# Side-chain edits in a minibinder against thioredoxin

Target, thioredoxin: MVAEISDQDFDVEVLKSDLPVLVDFWAPWCQPCLQLAPTLEVMATKLKGKIKIVKMDVEENTDNPSKLGIRSIPTLMIFKNGKLSATKIGSLPDGALLEWIEKSISGS

Starting binder: SRVEATLGAARLLFRILPEESFPEEVRNMNKVQQEALYAYIERLLRKLENIKVKEPEEEKERKALIARLREYLRIMEEVKNAQ

Predicted structure:
């Protein structure tokens, strides 16, 4: 459900998306990232049609994480209308994460 | 270019995993995660060793990044041996 995207996909999948897009910046060696992944799968299902959730492996893709100033992982970024709208650094409990996402969708 | 991509990847790694927190971050990884990171660092180190950099400031950076990556591998070996 949560699609993996690359630096080449970023413009089309994130910046030109008709829906808000949450990007999960992660790596295979990042235990908190791996622990967050099931929660994001649930959110992608629950919020289908309201926000697109994708992930980007920072090991394999260095351009966008560098340009966006990623300094730690996991980092979640929500884009609306091609612009960065919200950032959350670190993992969150499921309820707090859902609340953050819903607030970010409705606040703009 | 290959040079820009390789230097960029190393810069990003050190931004995400700064030296002061690196040993703690590694201790919090399981064995599979540690092995994946170790393999990535070795691959990155090999790329840095094999690129040809003509600009003096970039060559100085390349050498510094190589030294830092080797230190990261030594730290990972120390953490592994303590576990």
């Amino acid at each position: 459900m949560v699609a993996e995207i690359s630096d080449q996909d970023f413009d089309v999948e994130v910046l030109k998306s008709d829906l808000p897009v949450l990007v999960d910046f992660w790596a295979p060696w990042c235990q908190p990232c791996l622990q967050l992944a099931p929660t994001l799968e649930v959110m992608a299902t629950k919020l289908k049609g309201k926000i697109k959730i994708v992930k980007m492996d920072v090991e394999e893709n260095t351009d966008n994480p560098s340009k966006l100033g990623i300094r730690s992982i996991p980092t979640l970024m929500i884009f609306k209308n091609g612009k960065l709208s919200a950032t959350k650094i670190g993992s969150l409990p499921d309820g707090a994460l859902l609340e953050w996402i819903e607030k970010s969708i409705s606040g703009s | 270019s290959r040079v820009e991509a390789t230097l960029g990847a190393a810069r990003l790694l050190f931004r995400i995993l700064p030296e002061e927190s690196f040993p703690e971050e590694v201790r919090n990884m399981n064995k599979v995660q540690q092995e994946a990171l170790y393999a990535y660092i070795e691959r990155l180190l090999r790329k840095l060793e094999n690129i040809k950099v003509k600009e003096p400031e970039e060559e100085k950076e390349r050498k510094a990044l190589i030294a830092r990556l080797r230190e990261y591998l030594r730290i990972m070996e120390e953490v592994k041996n303590a576990q």

All structures and binding effects described here were computed, not measured.

## 1. Glutamine 33 to serine, asparagine 81 to arginine

Changing glutamine 33 to serine and asparagine 81 to arginine gave much higher predicted affinity than the start. Ser33, in helix 3, kept the packing against target Trp29 and Gln31, while binder Asn30 gained packing and hydrogen bonds with that glutamine. Position 81, in helix 4, had no lasting target contact either way. The smaller serine may have let Asn30 settle, although neither edit was tested alone. This design became the reference.

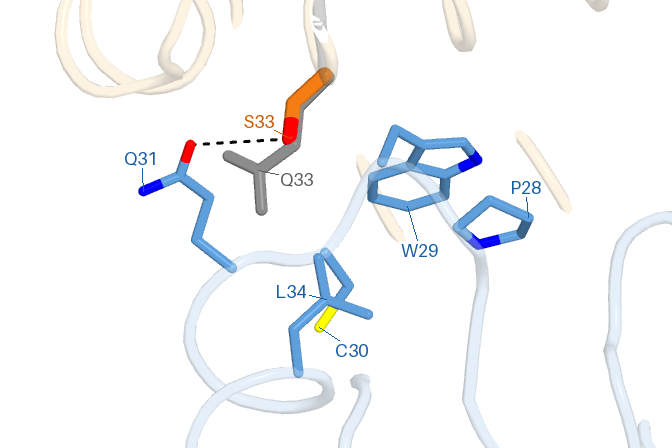
Glutamine 33 (gray) to serine (orange), with target residues including Trp29 and Gln31 in blue. In every panel, a dashed line is a polar contact in that particular model; some don't hold up in repeat predictions, and the text doesn't count them.

## 2. Alanine 9 to threonine

With alanine 9 changed to threonine, the design scored far below the reference. Ala9, in helix 1, had only grazed target Thr62, and the variant could not be placed reliably. There may have been too little room for a branched side chain.

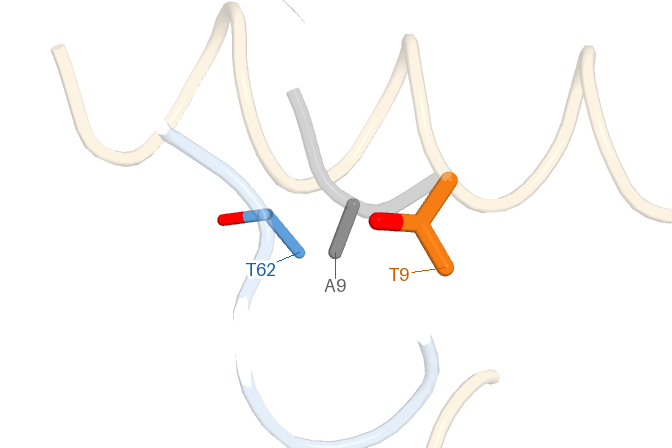
Alanine 9 to threonine, beside target Thr62.

## 3. Isoleucine 16 to valine

Shortening isoleucine 16 to valine was predicted to be strongly deleterious. This helix 1 position still lay against target Trp29 and Ile73, but binder Leu12 moved from target Thr62 and Pro65 to Val58, Arg71 and Ser72. Binder Arg15 also lost its hydrogen bond to the target's Ile70 backbone. Isoleucine's extra carbon apparently helped set how the helix sat.

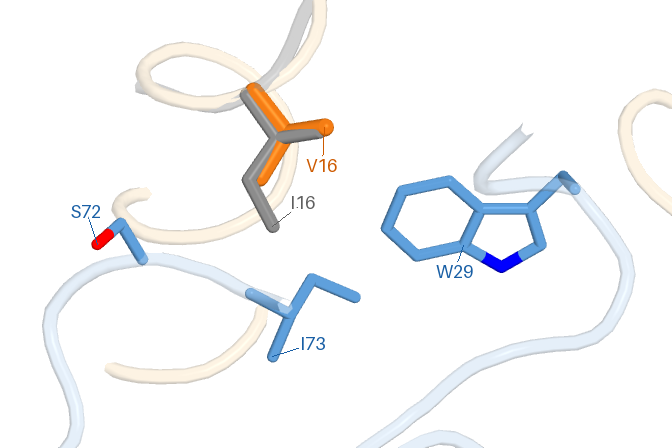
Isoleucine 16 to valine near target Trp29, Ser72 and Ile73, with the old binder superposed on the new pose.

## 4. Arginine 15 to aspartate, serine 33 to glutamine

Predicted affinity fell sharply when arginine 15 went to aspartate and serine 33 returned to glutamine. Arg15, in helix 1, had rested against target Gly69 and Arg71 and hydrogen-bonded to the Ile70 backbone. Aspartate replaced the like-charge pairing with a salt bridge to Arg71 but lost that bond.

Gln33 additionally reached target Leu34, yet binder Asn30 lost its backbone hydrogen bond to target Gln31, and binder Leu12 left target Thr62 and Pro65. Either edit could have been responsible.

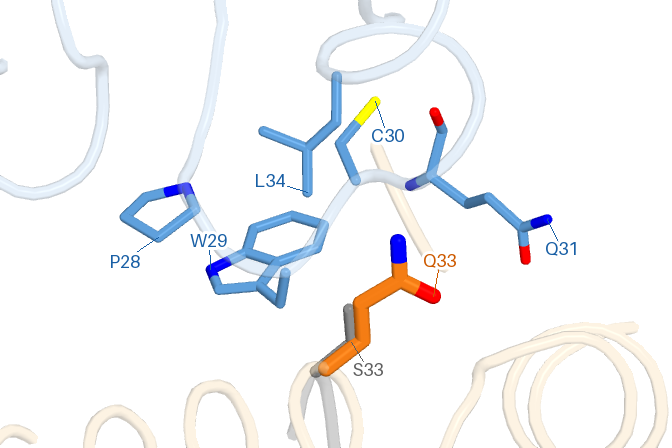
Serine 33 to glutamine, with target Trp29, Gln31 and Leu34.

## 5. Leucine 12 to histidine, isoleucine 16 to alanine

Editing leucine 12 to histidine and isoleucine 16 to alanine made binding much less likely, by the model. Leu12 had covered target Thr62 and Pro65, and Ile16 target Trp29 and Ile73. No dependable pose emerged, plausibly because a polar ring and a methyl group could not replace the hydrophobic face of helix 1.

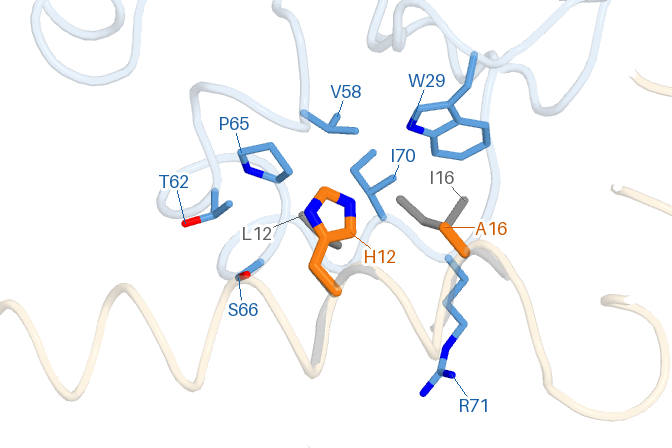
Leucine 12 to histidine and isoleucine 16 to alanine, laid onto the earlier pose near target Trp29, Thr62 and Pro65.

## 6. Alanine 9 to leucine

The edit of alanine 9 to leucine left predicted affinity far lower. Alanine's light touch on target Thr62 gave way to an uncertain binding mode. As with threonine, crowding seemed the likeliest cause.

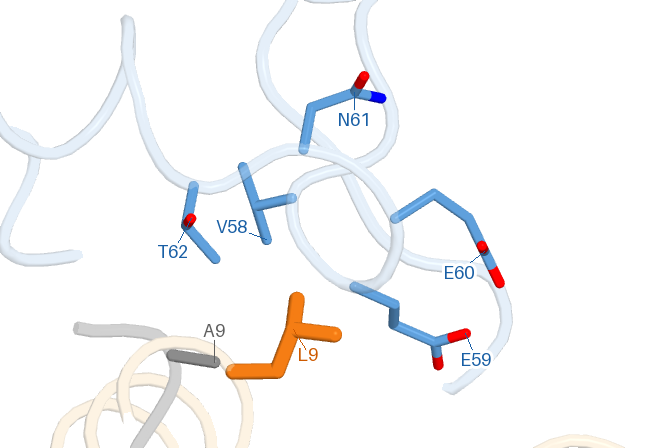
Alanine 9 to leucine, beside the target stretch from Val58 to Thr62.

## 7. Arginine 15 to glutamine, isoleucine 16 to tryptophan

A design taking arginine 15 to glutamine and isoleucine 16 to tryptophan scored far below the reference. Its placement was too uncertain to read contacts from. Glutamine may have fallen short of the target's Ile70 backbone, or tryptophan may have overfilled the space by target Trp29 and Ile73.

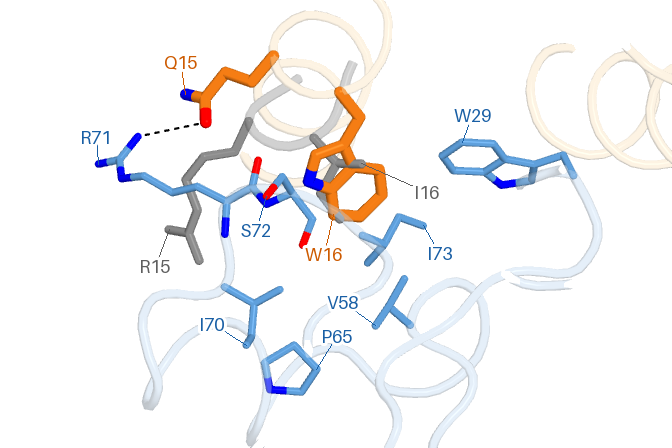
Arginine 15 to glutamine and isoleucine 16 to tryptophan, near target Trp29, Ile70, Arg71 and Ile73.

## 8. Alanine 5 to lysine

Changing alanine 5 to lysine was predicted to be beneficial. Both residues, early in helix 1, merely brushed target Thr62, so the contacts did not explain the gain. Lys5 was carried forward in the new reference.

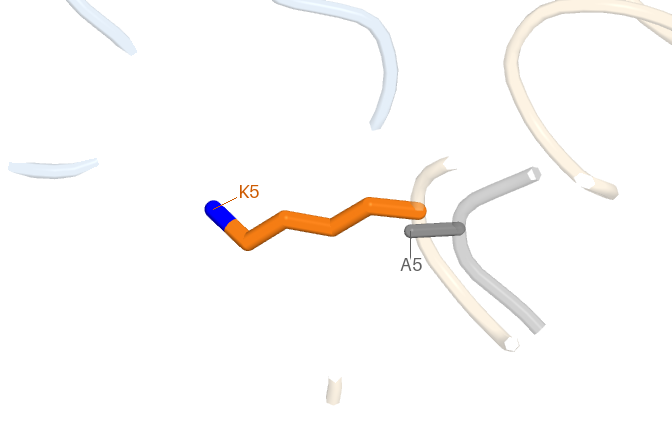
Alanine 5 to lysine, with no target residue near enough to draw.

## 9. Glycine 8 to tyrosine

Predicted affinity was much lower after glycine 8 was changed to tyrosine. Gly8, in helix 1, had scarcely met target Ser66, whereas tyrosine lay across Thr62, Pro65 and Ser66 and hydrogen-bonded to the Pro65 and Ile70 backbone. Binder Lys5 also gained a salt bridge to target Asp63. However, binder Leu12 shifted from Thr62 and Pro65 to target Val58, and binder Arg15 lost its bond to Pro65. The ring seemed to make its contacts by displacing more valuable ones.

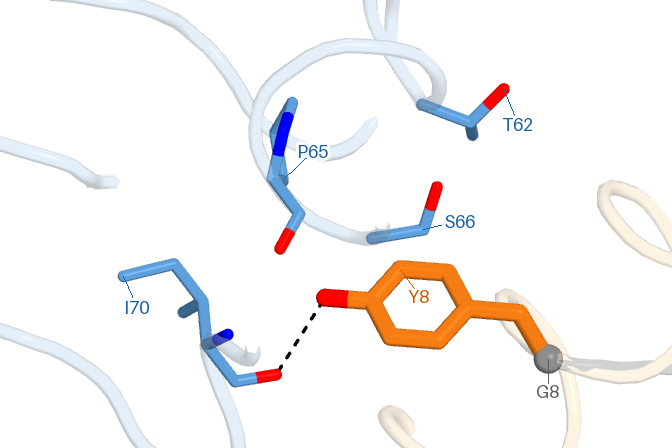
Glycine 8 to tyrosine among target Thr62, Pro65, Ser66 and Ile70, with the old binder superposed on the new pose.

## 10. Lysine 5 to serine, methionine 29 to tyrosine

Together, lysine 5 to serine and methionine 29 to tyrosine were predicted to be neutral. Position 5 stayed at the fringe of target Thr62. In the binder's loop, Tyr29 kept methionine's contact with target Trp29 and added Gln31, but binder Ile16 came off the tryptophan. Gains and losses may have cancelled, and neither edit was kept.

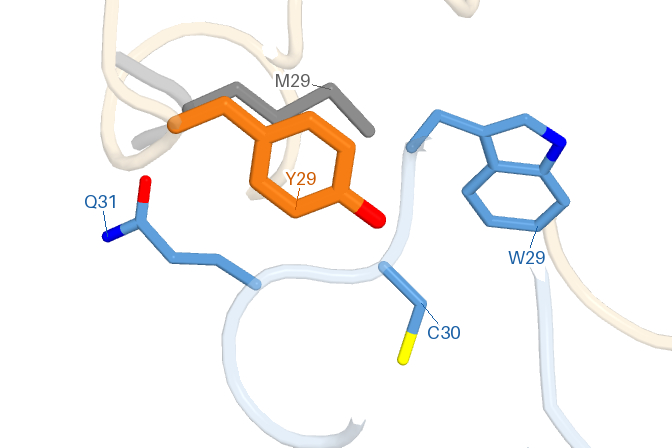
Methionine 29 to tyrosine, beside target Trp29, Cys30 and Gln31.

## 11. Alanine 9 to serine, asparagine 30 to glutamate

With alanine 9 changed to serine and asparagine 30 to glutamate, the design scored about level with the reference, which was retained. Serine skimmed target Thr62 as alanine had, consistent with a need for smallness there. Glu30, in the loop, stayed against target Gln31 without asparagine's hydrogen bonds, suggesting that these were dispensable or their loss was offset.

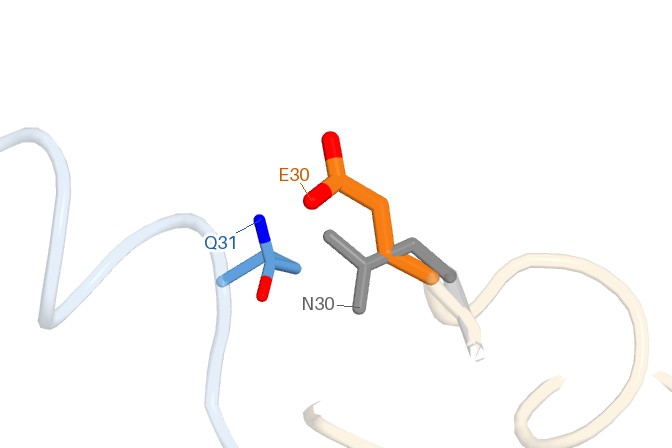
Asparagine 30 to glutamate, next to target Gln31.

## 12. Glycine 8 to leucine, arginine 15 to methionine

By the model, changing glycine 8 to leucine and arginine 15 to methionine made binding far less likely. Leu8 made only glancing contact with target Thr62, Asp63 and Ser66. Methionine still leaned on target Arg71 but could not reproduce arginine's hydrogen bonds to the Pro65, Ser66 and Ile70 backbone. That loss probably mattered, though bulk at position 8 may have too.

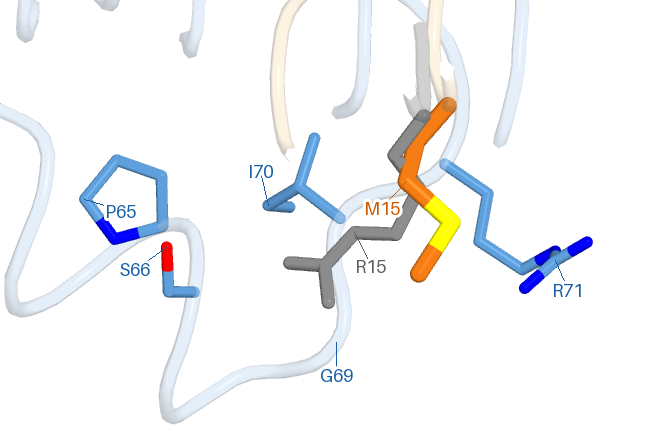
Arginine 15 to methionine, with target Pro65, Ser66, Ile70 and Arg71.

## 13. Leucine 17 to glutamate

Taking leucine 17 to glutamate was strongly deleterious in the prediction. Leu17, in the loop after helix 1, had sat against target Trp29, and the variant found no convincing pose. A carboxylate would presumably be costly to bury against that ring.

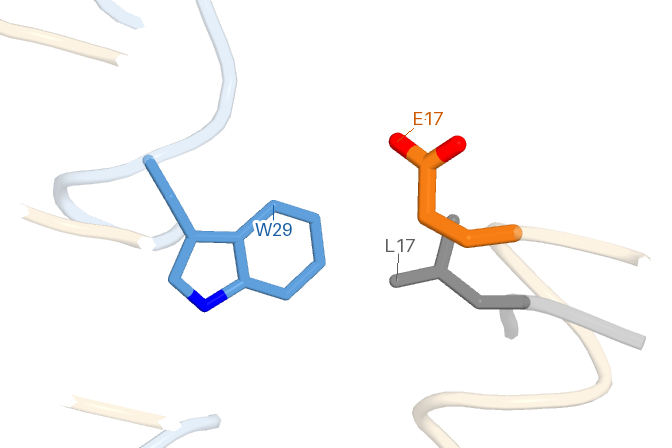
Leucine 17 to glutamate, beside target Trp29.

## 14. Asparagine 28 to threonine

Predicted affinity was essentially unchanged by editing asparagine 28 to threonine. Asn28, in helix 2, had made a backbone hydrogen bond to target Gln31, while threonine had no persistent contact. The bond appeared to be worth little, and the reference stood.

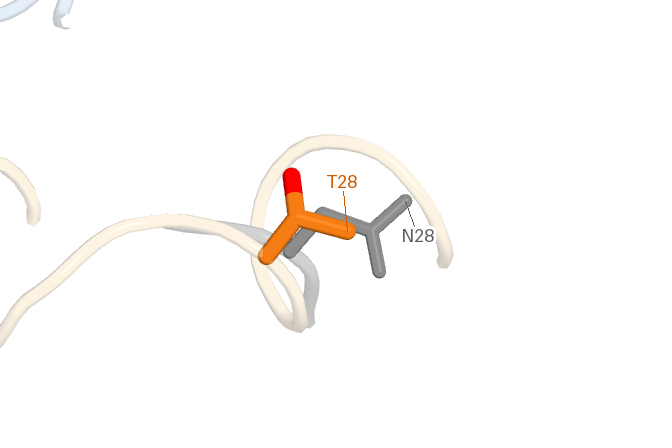
Asparagine 28 to threonine, with no target residue within drawing range.

## 15. Tyrosine 38 to arginine, leucine 65 to histidine

The design changing tyrosine 38 to arginine and leucine 65 to histidine scored above the reference and replaced it. These positions, in helices 3 and 4 respectively, had no stable contact with the target before or after. The contacts therefore offered no explanation, and neither edit could be credited alone.

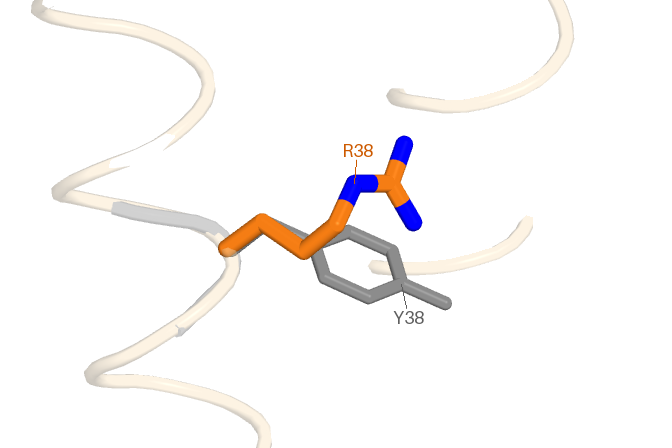
Tyrosine 38 to arginine, with no target residue close enough to show.

## 16. Leucine 12 to valine

Trimming leucine 12 to valine lowered predicted affinity greatly. Valine reached target Pro65 but no longer Thr62, and binder Arg15 lost its hydrogen bonds to the target backbone at Pro65 and Ile70. Leucine's length probably both filled this patch and kept the arginine in position.

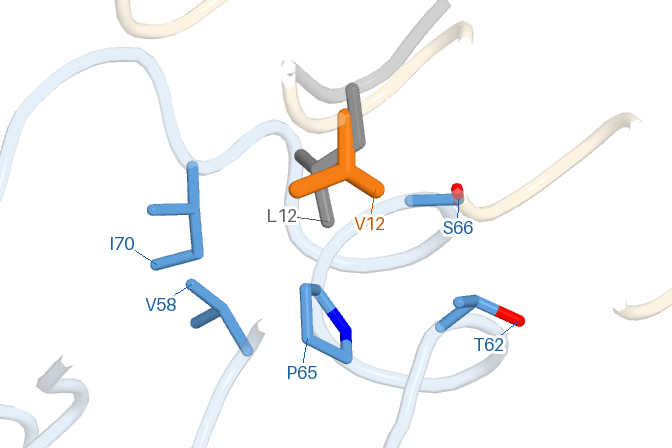
Leucine 12 to valine, near target Thr62, Pro65 and Ile70.

## 17. Arginine 15 to serine, asparagine 28 to serine

Changing both arginine 15 and asparagine 28 to serine made the design less likely to bind, by the model. Ser15 only grazed target Ile70 and Arg71, giving up arginine's bonds to the target backbone. Ser28 made a backbone hydrogen bond to target Gln31, which Asn28 hardly touched in this reference, but that apparently did not compensate.

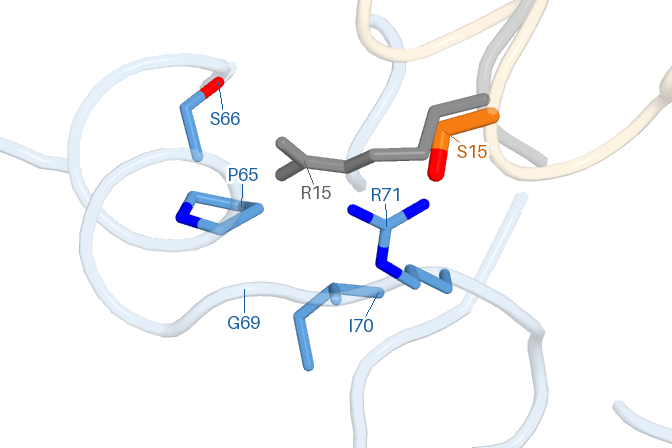
Arginine 15 to serine, with target Pro65, Ser66, Ile70 and Arg71.

## 18. Tyrosine 40 to arginine

Tyrosine 40 to arginine was predicted to be highly deleterious. Tyr40, in helix 3, had lain against target Glu59. Arginine kept that contact and added a salt bridge and a hydrogen bond to the glutamate's backbone, so the contacts did not account for the drop. Perhaps a rigid ring fitted better than a flexible charged chain.

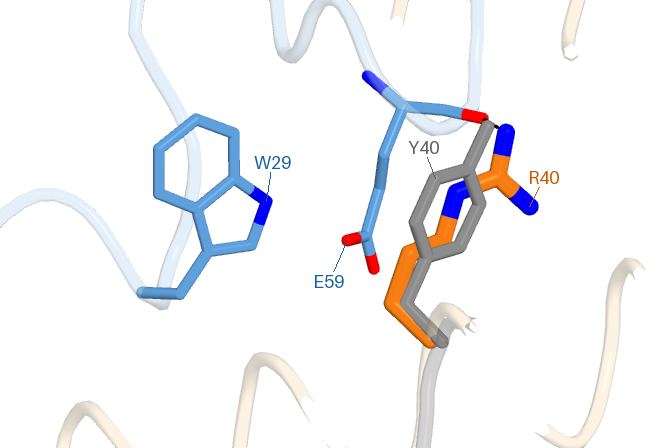
Tyrosine 40 to arginine, with target Trp29 and Glu59.

## 19. Asparagine 30 to leucine, tyrosine 40 to asparagine

Editing asparagine 30 to leucine and tyrosine 40 to asparagine gave a design that scored far below the reference. No trustworthy pose was obtained. Leucine's side chain could not hydrogen-bond to target Gln31, and asparagine offered less surface to target Glu59, so either may have contributed.

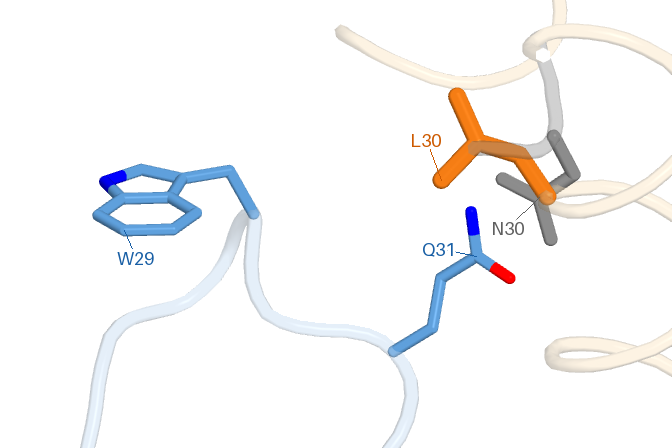
Asparagine 30 to leucine, near target Trp29 and Gln31.

## The best design and what thioredoxin asks of a binder

Design 15 was the best overall, with predicted affinity far above the start and a confidently modelled interface. It carried alanine 5 to lysine, glutamine 33 to serine, tyrosine 38 to arginine, leucine 65 to histidine and asparagine 81 to arginine.

Its sequence: SRVEKTLGAARLLFRILPEESFPEEVRNMNKVSQEALRAYIERLLRKLENIKVKEPEEEKERKAHIARLREYLRIMEEVKRAQ

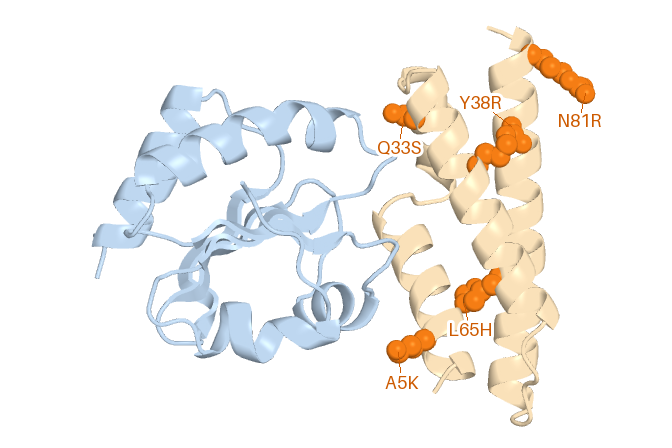
The final complex, with the target pale blue, the binder pale orange and side chains that differ from the start as orange spheres.

The predictions favored closely sized hydrophobic side chains on and just after helix 1: Leu12 against target Thr62 and Pro65, Ile16 against target Trp29, Ser72 and Ile73, and Leu17 against Trp29. Binder Met29, Ala36 and Leu37 completed the cover around that tryptophan. Arginine was favored at position 15, probably for its hydrogen bonds to the target backbone, despite the like charge of target Arg71, although it was only ever replaced alongside another edit.

In helix 3, the better-scoring designs had a small serine at 33, beside target Trp29 and Gln31, and tyrosine at 40 against target Glu59. Binder Arg43, never edited, formed salt bridges with target Glu59 and Glu60. Binder positions 28 to 30 appeared more tolerant, while Lys5 and the Arg38 and His65 pair were favored without clear interface roles.

The predictions argued against bulk at binder positions 8 and 9, shorter side chains at 12 and 16, and a negative charge at 17. They also favored preserving the existing fit over adding salt bridges or hydrogen bonds at its expense.